Designing a minibinder against a bacterial acyl-CoA thioesterase

This site poses a problem of mixed chemistry. Small nonpolar side chains and accessible backbone lie among acidic and basic groups, spread over short helices, loops and a strand, so a binder has to cover the greasy parts while accommodating the polar ones. The target is an acyl-CoA thioesterase from Gammaproteobacteria, and the binder is a 93-residue helical protein. All structures and binding outcomes here are computed, not measured.

Target sequence: MAEMTDYAAVFVHRFPMAVRWGDMDAYGHVNNVNFLRYFESGRVAYAQEAYDHPVGANGENVILADTQCSFKRQLHYPGDITILSRTSRVGRTSMTMEQIIVQGDGALVATSRSVMVWFDFRSQRPVPVPDSLKSRLRRYEAALPEGL

Starting binder sequence: SIEKVKERAKEPVEEFANKGNIKQAKVQIKNAVKLLNFHVDDLEEFKKHLEELKKEIEEIINKANISEEAKEELRKALEEAVKEGIKEAEEEQ

Here is the predicted structure of the unmutated complex.
């Protein structure tokens, strides 16, 4: 397994945000469900930049087909975090997105792996990832996604 | 805006240089150039903004509380990243 520092080095897209007071639960730390919301915020920002597609655009866009998260460290308000996102694999109709959350000192807080599907909302079917998107990702990512 | 892109690009460089993490600072210099290239399609415009970004990163390096040997290592990495960035942008034409 690569060093945490080495793992973070492959991420070009960085989404900084602050933990909100209201994200904490009665136990005094950020509820795990809010980590999923943080990952979502990073994923939306990433898709707008790297895929050049706003989430929810008509016609073709990505949908989240699967996601998993591992929680490594508790968070508290106040606190600053950064969500790092990249596309790690491109298949015929799918992409794998890897995300991590780090604290301001670089400490790993959580990890996520998601499968995104390129989807045609009119036909309600998965469709091939466009060549134009593949070209964008080759230019964008520091580590070339698998399958490209 | 391109100015916001440059600010985003510089932030990790400054962070790691000031922490003395030279390995990561070098990686982030390369990522900074790549991010600028992604957002600026016109070759002449890219070269202009890249020269500005280079000067800003040089200032970050000069101000960092690290050894002169480490600063020279980062300056060399910056020169290499700039040269490779221009080469890649030219090949995309």
């Amino acid at each position: 397994m690569a060093e945490m520092t080495d793992y973070a080095a492959v991420f070009v897209h960085r989404f900084p945000m602050a933990v909100r007071w209201g994200d904490m639960d009665a136990y005094g730390h950020v509820n795990n469900v809010n980590f999923l919301r943080y990952f979502e915020s990073g994923r939306v920002a990433y898709a707008q930049e790297a895929y050049d597609h706003p989430v929810g655009a008509n016609g073709e866009n990505v949908i989240l087909a699967d996601t998993q998260c591992s929680f490594k460290r508790q968070l508290h308000y106040p606190g600053d975090i950064t969500i790092l996102s990249r596309t790690s694999r491109v298949g015929r109709t799918s992409m794998t997105m890897e995300q991590i959350i780090v604290q301001g000192d670089g400490a790993l807080v959580a990890t996520s792996r998601s499968v995104m599907v390129w989807f045609d909302f009119r036909s309600q079917r998965p469709v091939p990832v466009p060549d134009s998107l593949k070209s964008r990702l080759r230019r964008y990512e520091a580590a070339l996604p698998e399958g490209l | 805006s391109i100015e916001k892109v440059k600010e985003r690009a510089k932030e990790p460089v400054e962070e790691f240089a000031n922490k003395g993490n030279i390995k990561q600072a070098k990686v982030q210099i390369k990522n900074a150039v790549k991010l600028l290239n992604f957002h600026v399609d016109d070759l002449e415009e890219f070269k202009k903004h890249l020269e500005e970004l280079k000067k800003e990163i040089e200032e970050i390096i000069n101000k960092a509380n690290i050894s002169e040997e480490a600063k020279e290592e980062l300056r060399k990495a910056l020169e290499e990243a700039v040269k490779e960035g221009i080469k890649e942008a030219e090949e995309e034409q």

The starting binder works mostly through its second helix, which runs from the target's Thr5 and Ala9, past Val12, to Arg136, Arg139 and Tyr140. Its first helix meets the target's Arg14, Glu49 and Gly104. Each round makes its swaps in the baseline, the best design up to that point.

Round 1 evaluates Q24V/V27I, and the result is predicted to be a tighter binder than the starting design. Both positions lie on the binder's second helix. Gln24 packed against the target's Thr5 and hydrogen-bonded to its backbone, while Val24 keeps only the packing. Val27 rested on the target's Ala9, which Ile27 only grazes. These contacts do not explain the gain, and neither swap can be credited alone. Both enter the baseline.

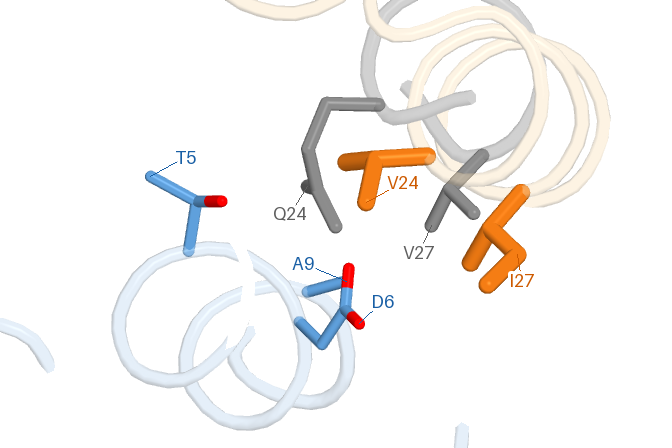
Q24V/V27I near the target's Thr5, Asp6 and Ala9, with old side chains in gray, new ones in orange and target residues in blue. The close-ups each come from a single predicted structure, whose polar contacts are dashed; the text goes by what most predictions agree on, which may be fewer bonds.

For K23E/Q28R, in round 2, predicted binding is lower. Neither lysine nor glutamate holds a steady contact from binder position 23, also on the second helix. Gln28 had none either, and Arg28 adds a hydrogen bond to the backbone of the target's Phe11. However, it also brings positive charge toward the target's Arg14, which may cost more than the bond returns. The pair is dropped.

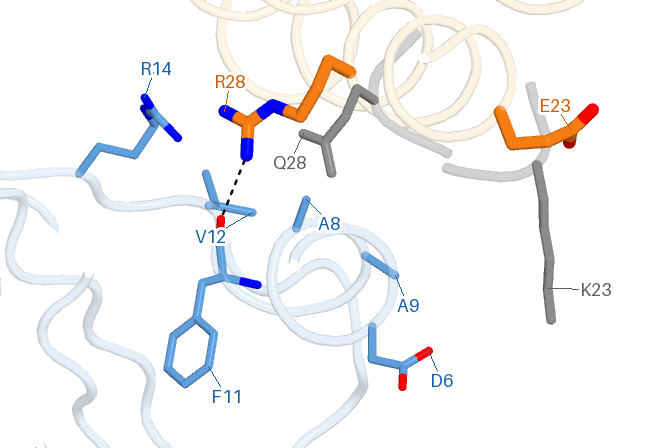
K23E/Q28R with the target's Asp6, Ala8, Ala9, Phe11, Val12 and Arg14.

Introducing F38H in round 3 sharply decreases the predicted affinity. The binder's Phe38, late in the second helix, packs against the target's Arg136, Arg139 and Tyr140. With histidine there, no reliable bound arrangement emerges. A smaller, more polar ring is probably a poor partner for the tyrosine and the hydrocarbon stems of the arginines. Phe38 stays.

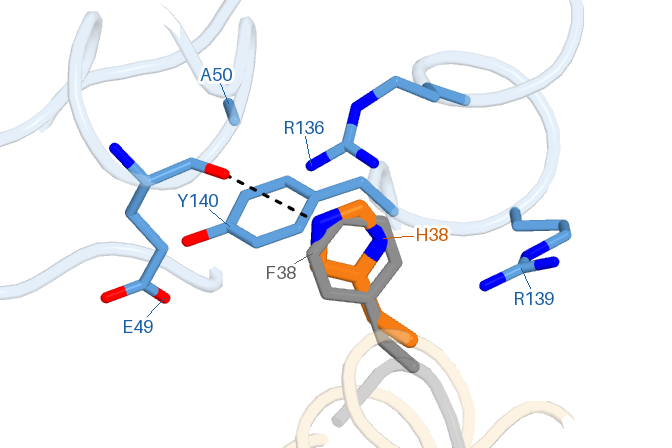
F38H with the target's Glu49, Ala50, Arg136, Arg139 and Tyr140.

The call for F38Y in round 4 is that computed binding is far down. Tyr38 keeps the phenylalanine's packing partners, adds the target's Glu49 and Ala50, and hydrogen-bonds to their backbone and to Arg136. The richer contacts do not account for the loss. Possibly the hydroxyl crowds the pocket or is costly to strip of water. The baseline is unchanged.

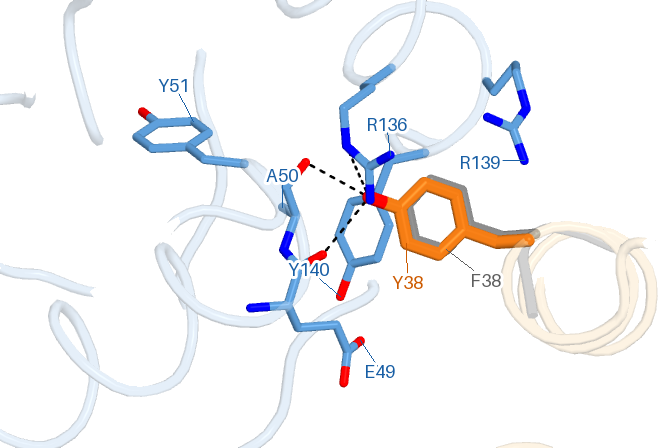
F38Y with the target's Glu49, Ala50, Tyr51, Arg136, Arg139 and Tyr140.

In round 5, it seems that Q28R on its own is unfavorable to predicted binding. Where Gln28 made no lasting contact, Arg28 packs on the target's Ala9 and hydrogen-bonds to the backbone of Ala8, Ala9 and Phe11. Despite some added packing elsewhere, the binder's Pro12 and Glu15 both lose the target's Arg14, and its Lys34 loses a hydrogen bond to the Arg139 backbone. This fits the idea that a positive charge here disturbs Arg14. The swap is discarded.

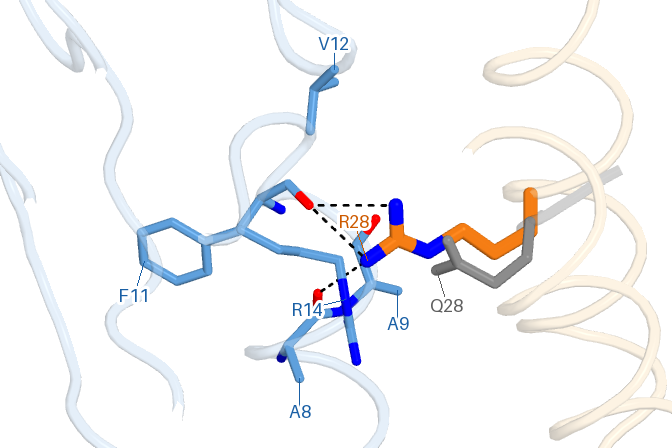
Q28R with the target's Ala8, Ala9, Phe11, Val12 and Arg14.

Benchmarked against the baseline in round 6, the Q28E variant ranks higher for predicted binding. Glutamate is about the size of glutamine but carries a negative charge, and it turns an idle position into a salt bridge with the target's Arg14. The binder's Ile27 also gains packing on the target's Thr5. Charge complementarity is the likely reason for the gain, and Glu28 is carried forward.

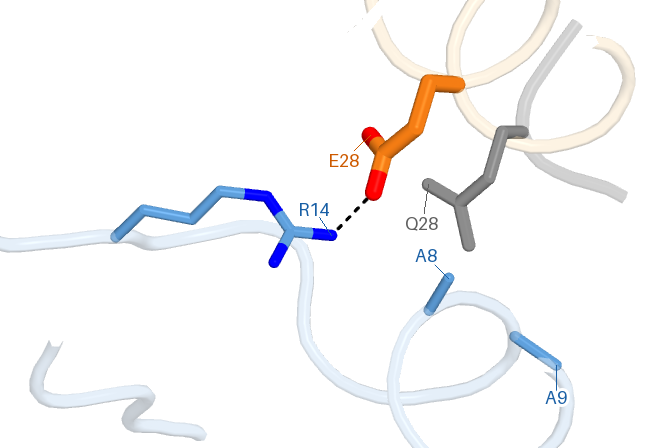
Q28E with the target's Ala8, Ala9 and Arg14.

Round 7 evaluates E28I, which is modelled as a far looser binder than the baseline. The salt bridge to the target's Arg14 disappears, and Ile28 merely brushes Ala8. The binder's Ile27, Lys34 and His39 also lose contacts, with Thr5, Glu141 and Glu49 respectively. A nonpolar side chain apparently finds too little to pack against here to replace the ion pair, so Glu28 remains.

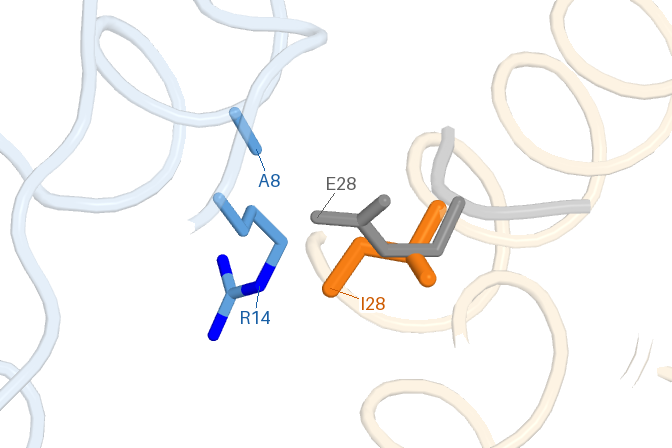
E28I with the target's Ala8 and Arg14.

For K34Y/F38Y, in round 8, expected binding is much lower. Lys34, on the binder's second helix, hydrogen-bonded to the backbone of the target's Arg139 and lay along Tyr140, Glu141 and Ala142, next to the Phe38 pocket. The variant cannot be placed on the target with confidence. Since F38Y was already damaging alone, the effect of Tyr34 is unresolved. Neither swap is kept.

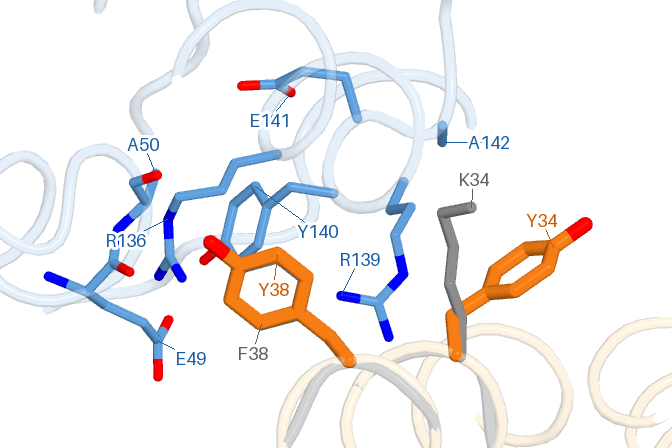
K34Y/F38Y laid onto the earlier design's pose, with the target's Glu49, Ala50, Arg136 and Arg139 through Ala142.

Introducing V24Q in round 9 greatly decreases the modelled affinity. Val24 packs on the target's Met4 and Thr5, whereas the restored glutamine only skims Thr5, Ala8 and Ala9. The binder's Ile27 shifts from Thr5 and Ala8 to Ala9, and its Asn31 loses a hydrogen bond to the Ala8 backbone. This isolated reversal suggests that a compact nonpolar residue seats this end of the helix better than a flexible amide. Val24 is retained.

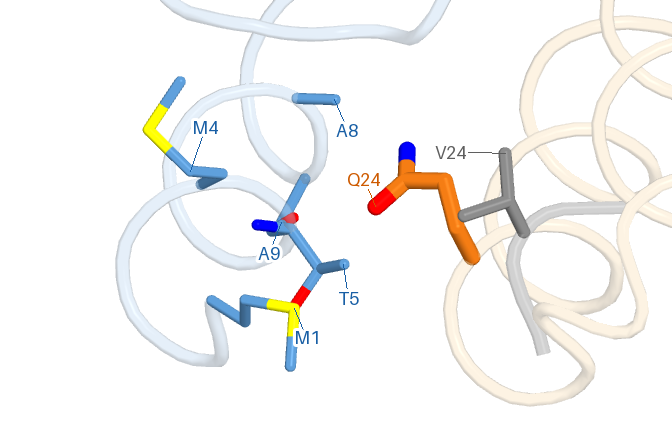
V24Q with the target's Met1, Met4, Thr5, Ala8 and Ala9.

The call for F38L/E92Q in round 10 is that predicted binding is steeply down. Leu38 still packs on the target's Arg136 and Tyr140 and reaches Glu49, but it lets go of Arg139. On the binder's fourth helix, Gln92 replaces the glutamate's salt bridge to Arg139 with a hydrogen bond and packing. The binder's Lys34 loses its bond to that same arginine. A weaker hold around Arg139 may be the cause, though the blame cannot be divided between the swaps. Both are rejected.

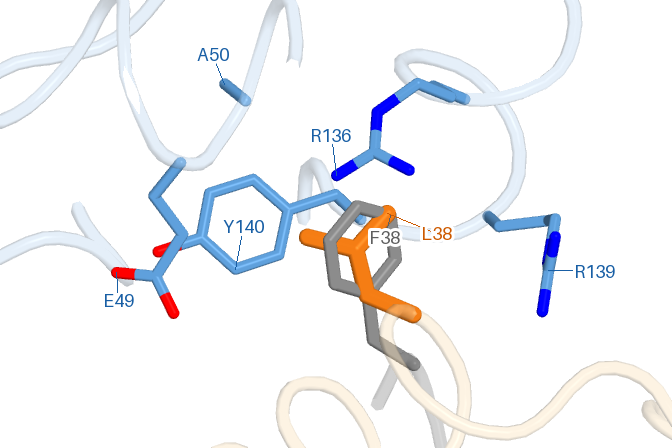
F38L with the target's Glu49, Ala50, Arg136, Arg139 and Tyr140.

In round 11, it seems that E28D/N31Y is favorable to computed binding. The shorter Asp28 preserves the salt bridge with the target's Arg14. Midway along the binder's second helix, Asn31 offered only a hydrogen bond to the target's Ala8 backbone. Tyr31 bonds to the backbone of Ala8 and Ala9 and packs against Ala8, Val12 and Ala142. The binder's Leu35 gains packing on Val12 and Tyr140, although some contacts go, including the salt bridge from its Asp41 to Arg139. The ring plausibly fills a nonpolar gap, but the gain belongs to the pair, and both join the baseline.

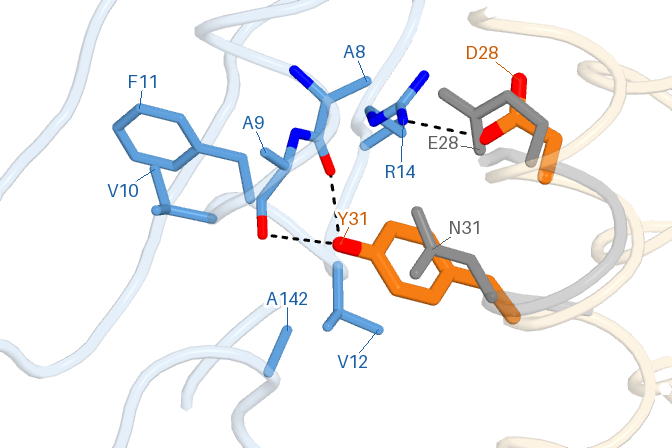
E28D/N31Y with the target's Ala8 through Val12, Arg14 and Ala142.

Benchmarked against the baseline in round 12, the E15L/I27N variant ranks far lower for predicted binding. Glu15, on the binder's first helix, made only glancing contact with the target's Gly104, while Ile27 packed on Ala8. No trustworthy complex is obtained for the variant. An amide may suit the alanine's methyl group poorly, but the leucine could also be responsible. The pair is set aside.

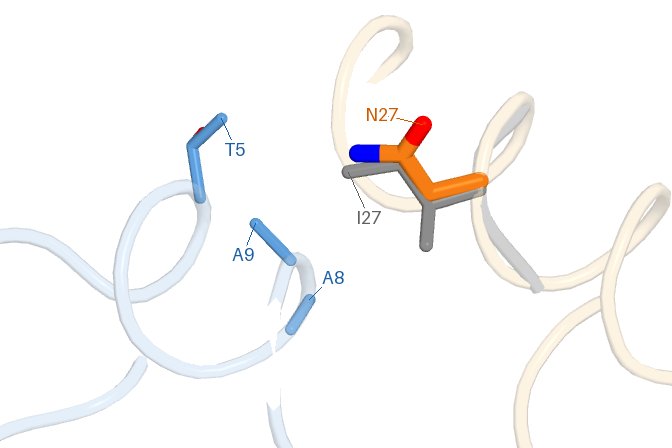
I27N laid onto the earlier design's pose, with the target's Thr5, Ala8 and Ala9.

Round 13 evaluates Y31K, which is predicted to bind much more loosely than the baseline. Lys31 hydrogen-bonds to the backbone of the target's Ala8 and Phe11 and still packs on Val12. However, it gives up the ring's packing on Ala8 and Ala142 and puts positive charge close to Arg14. The binder's Val24 and Lys34 lose contacts too. Lost packing and repulsion probably both contribute, and Tyr31 stays.

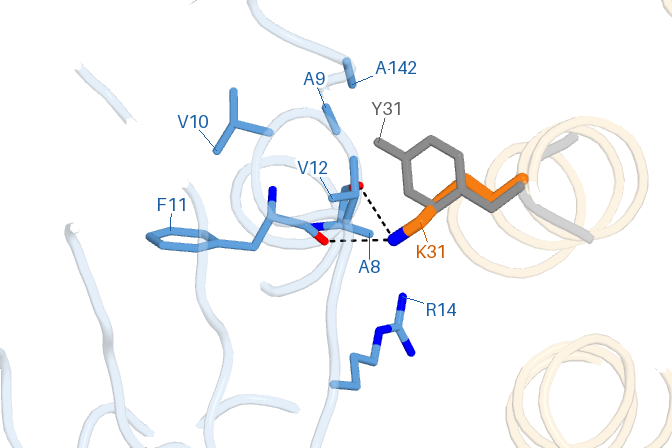
Y31K with the target's Ala8 through Val12, Arg14 and Ala142.

For E15Y/K23F, in round 14, modelled binding is far lower. Aromatic rings replace two charged binder residues: Glu15, which hardly reaches the target's Gly104, and Lys23, which in this baseline packs on Thr5. The bound arrangement becomes uncertain, and the modest old contacts do not explain why. Neither swap is adopted.

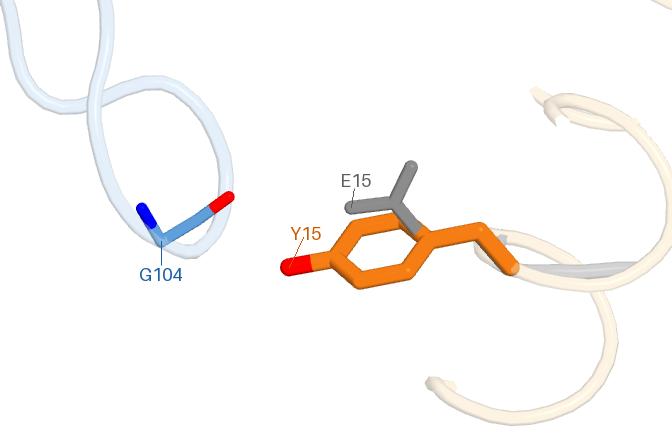
E15Y laid onto the earlier design's pose, with the target's Gly104.

Introducing F16I/D28N in round 15 decreases the expected affinity by a wide margin. Phe16, on the binder's first helix, packed on the target's Met4, and Asp28 paired with Arg14. The variant has no dependable placement on the target. Asparagine keeps the aspartate's shape without its charge, so the loss agrees with the other swaps at position 28, though removing the Phe16 ring may matter as well. The baseline stands.

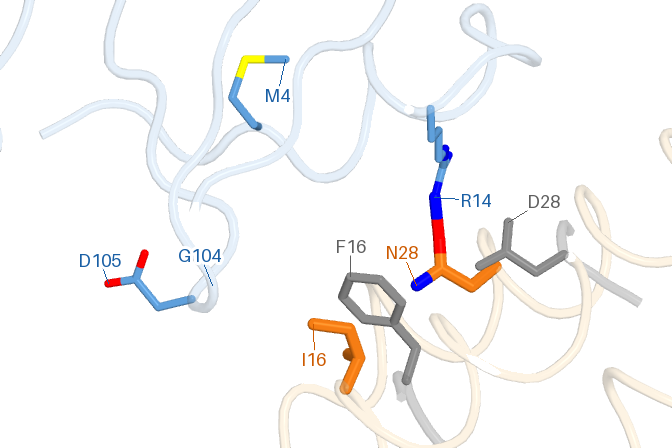
F16I/D28N with the target's Met4, Arg14, Gly104 and Asp105.

The best design overall is the one from round 11, which carries Q24V/V27I/Q28D/N31Y. It is predicted to bind far better than the starting design, and its interface is modelled with confidence.

Final binder sequence: SIEKVKERAKEPVEEFANKGNIKVAKIDIKYAVKLLNFHVDDLEEFKKHLEELKKEIEEIINKANISEEAKEELRKALEEAVKEGIKEAEEEQ

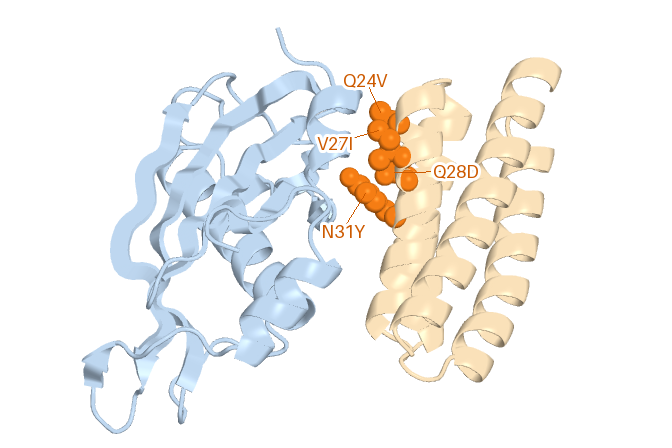
The whole final complex, with the target in pale blue, the binder in pale orange and the side chains that differ from the start as orange spheres.

For this target, the predictions favor a binder whose second helix carries most of the interface. They favor a compact nonpolar valine at position 24 against the target's Met4, Thr5 and Ala8, and an acid at 28 facing Arg14. At 31 they favor tyrosine, which packs between Ala8, Val12 and Ala142 while hydrogen-bonding to backbone, and at 38 phenylalanine, set against Arg136, Arg139 and Tyr140. The binder's Ile27, Lys34, Leu35 and His39 support these contacts, as do Arg8, Phe16 and Lys19 on its first helix, though none is tested alone.

The predictions disfavor positive charge near the target's Arg14, loss of the acid at binder position 28, glutamine at 24, and histidine or tyrosine at 38. Leucine at 38 is also suspect, although it appears only in a pair. Extra hydrogen bonds are a poor guide by themselves, since Arg28 and Tyr38 both add them and both lower the predicted binding.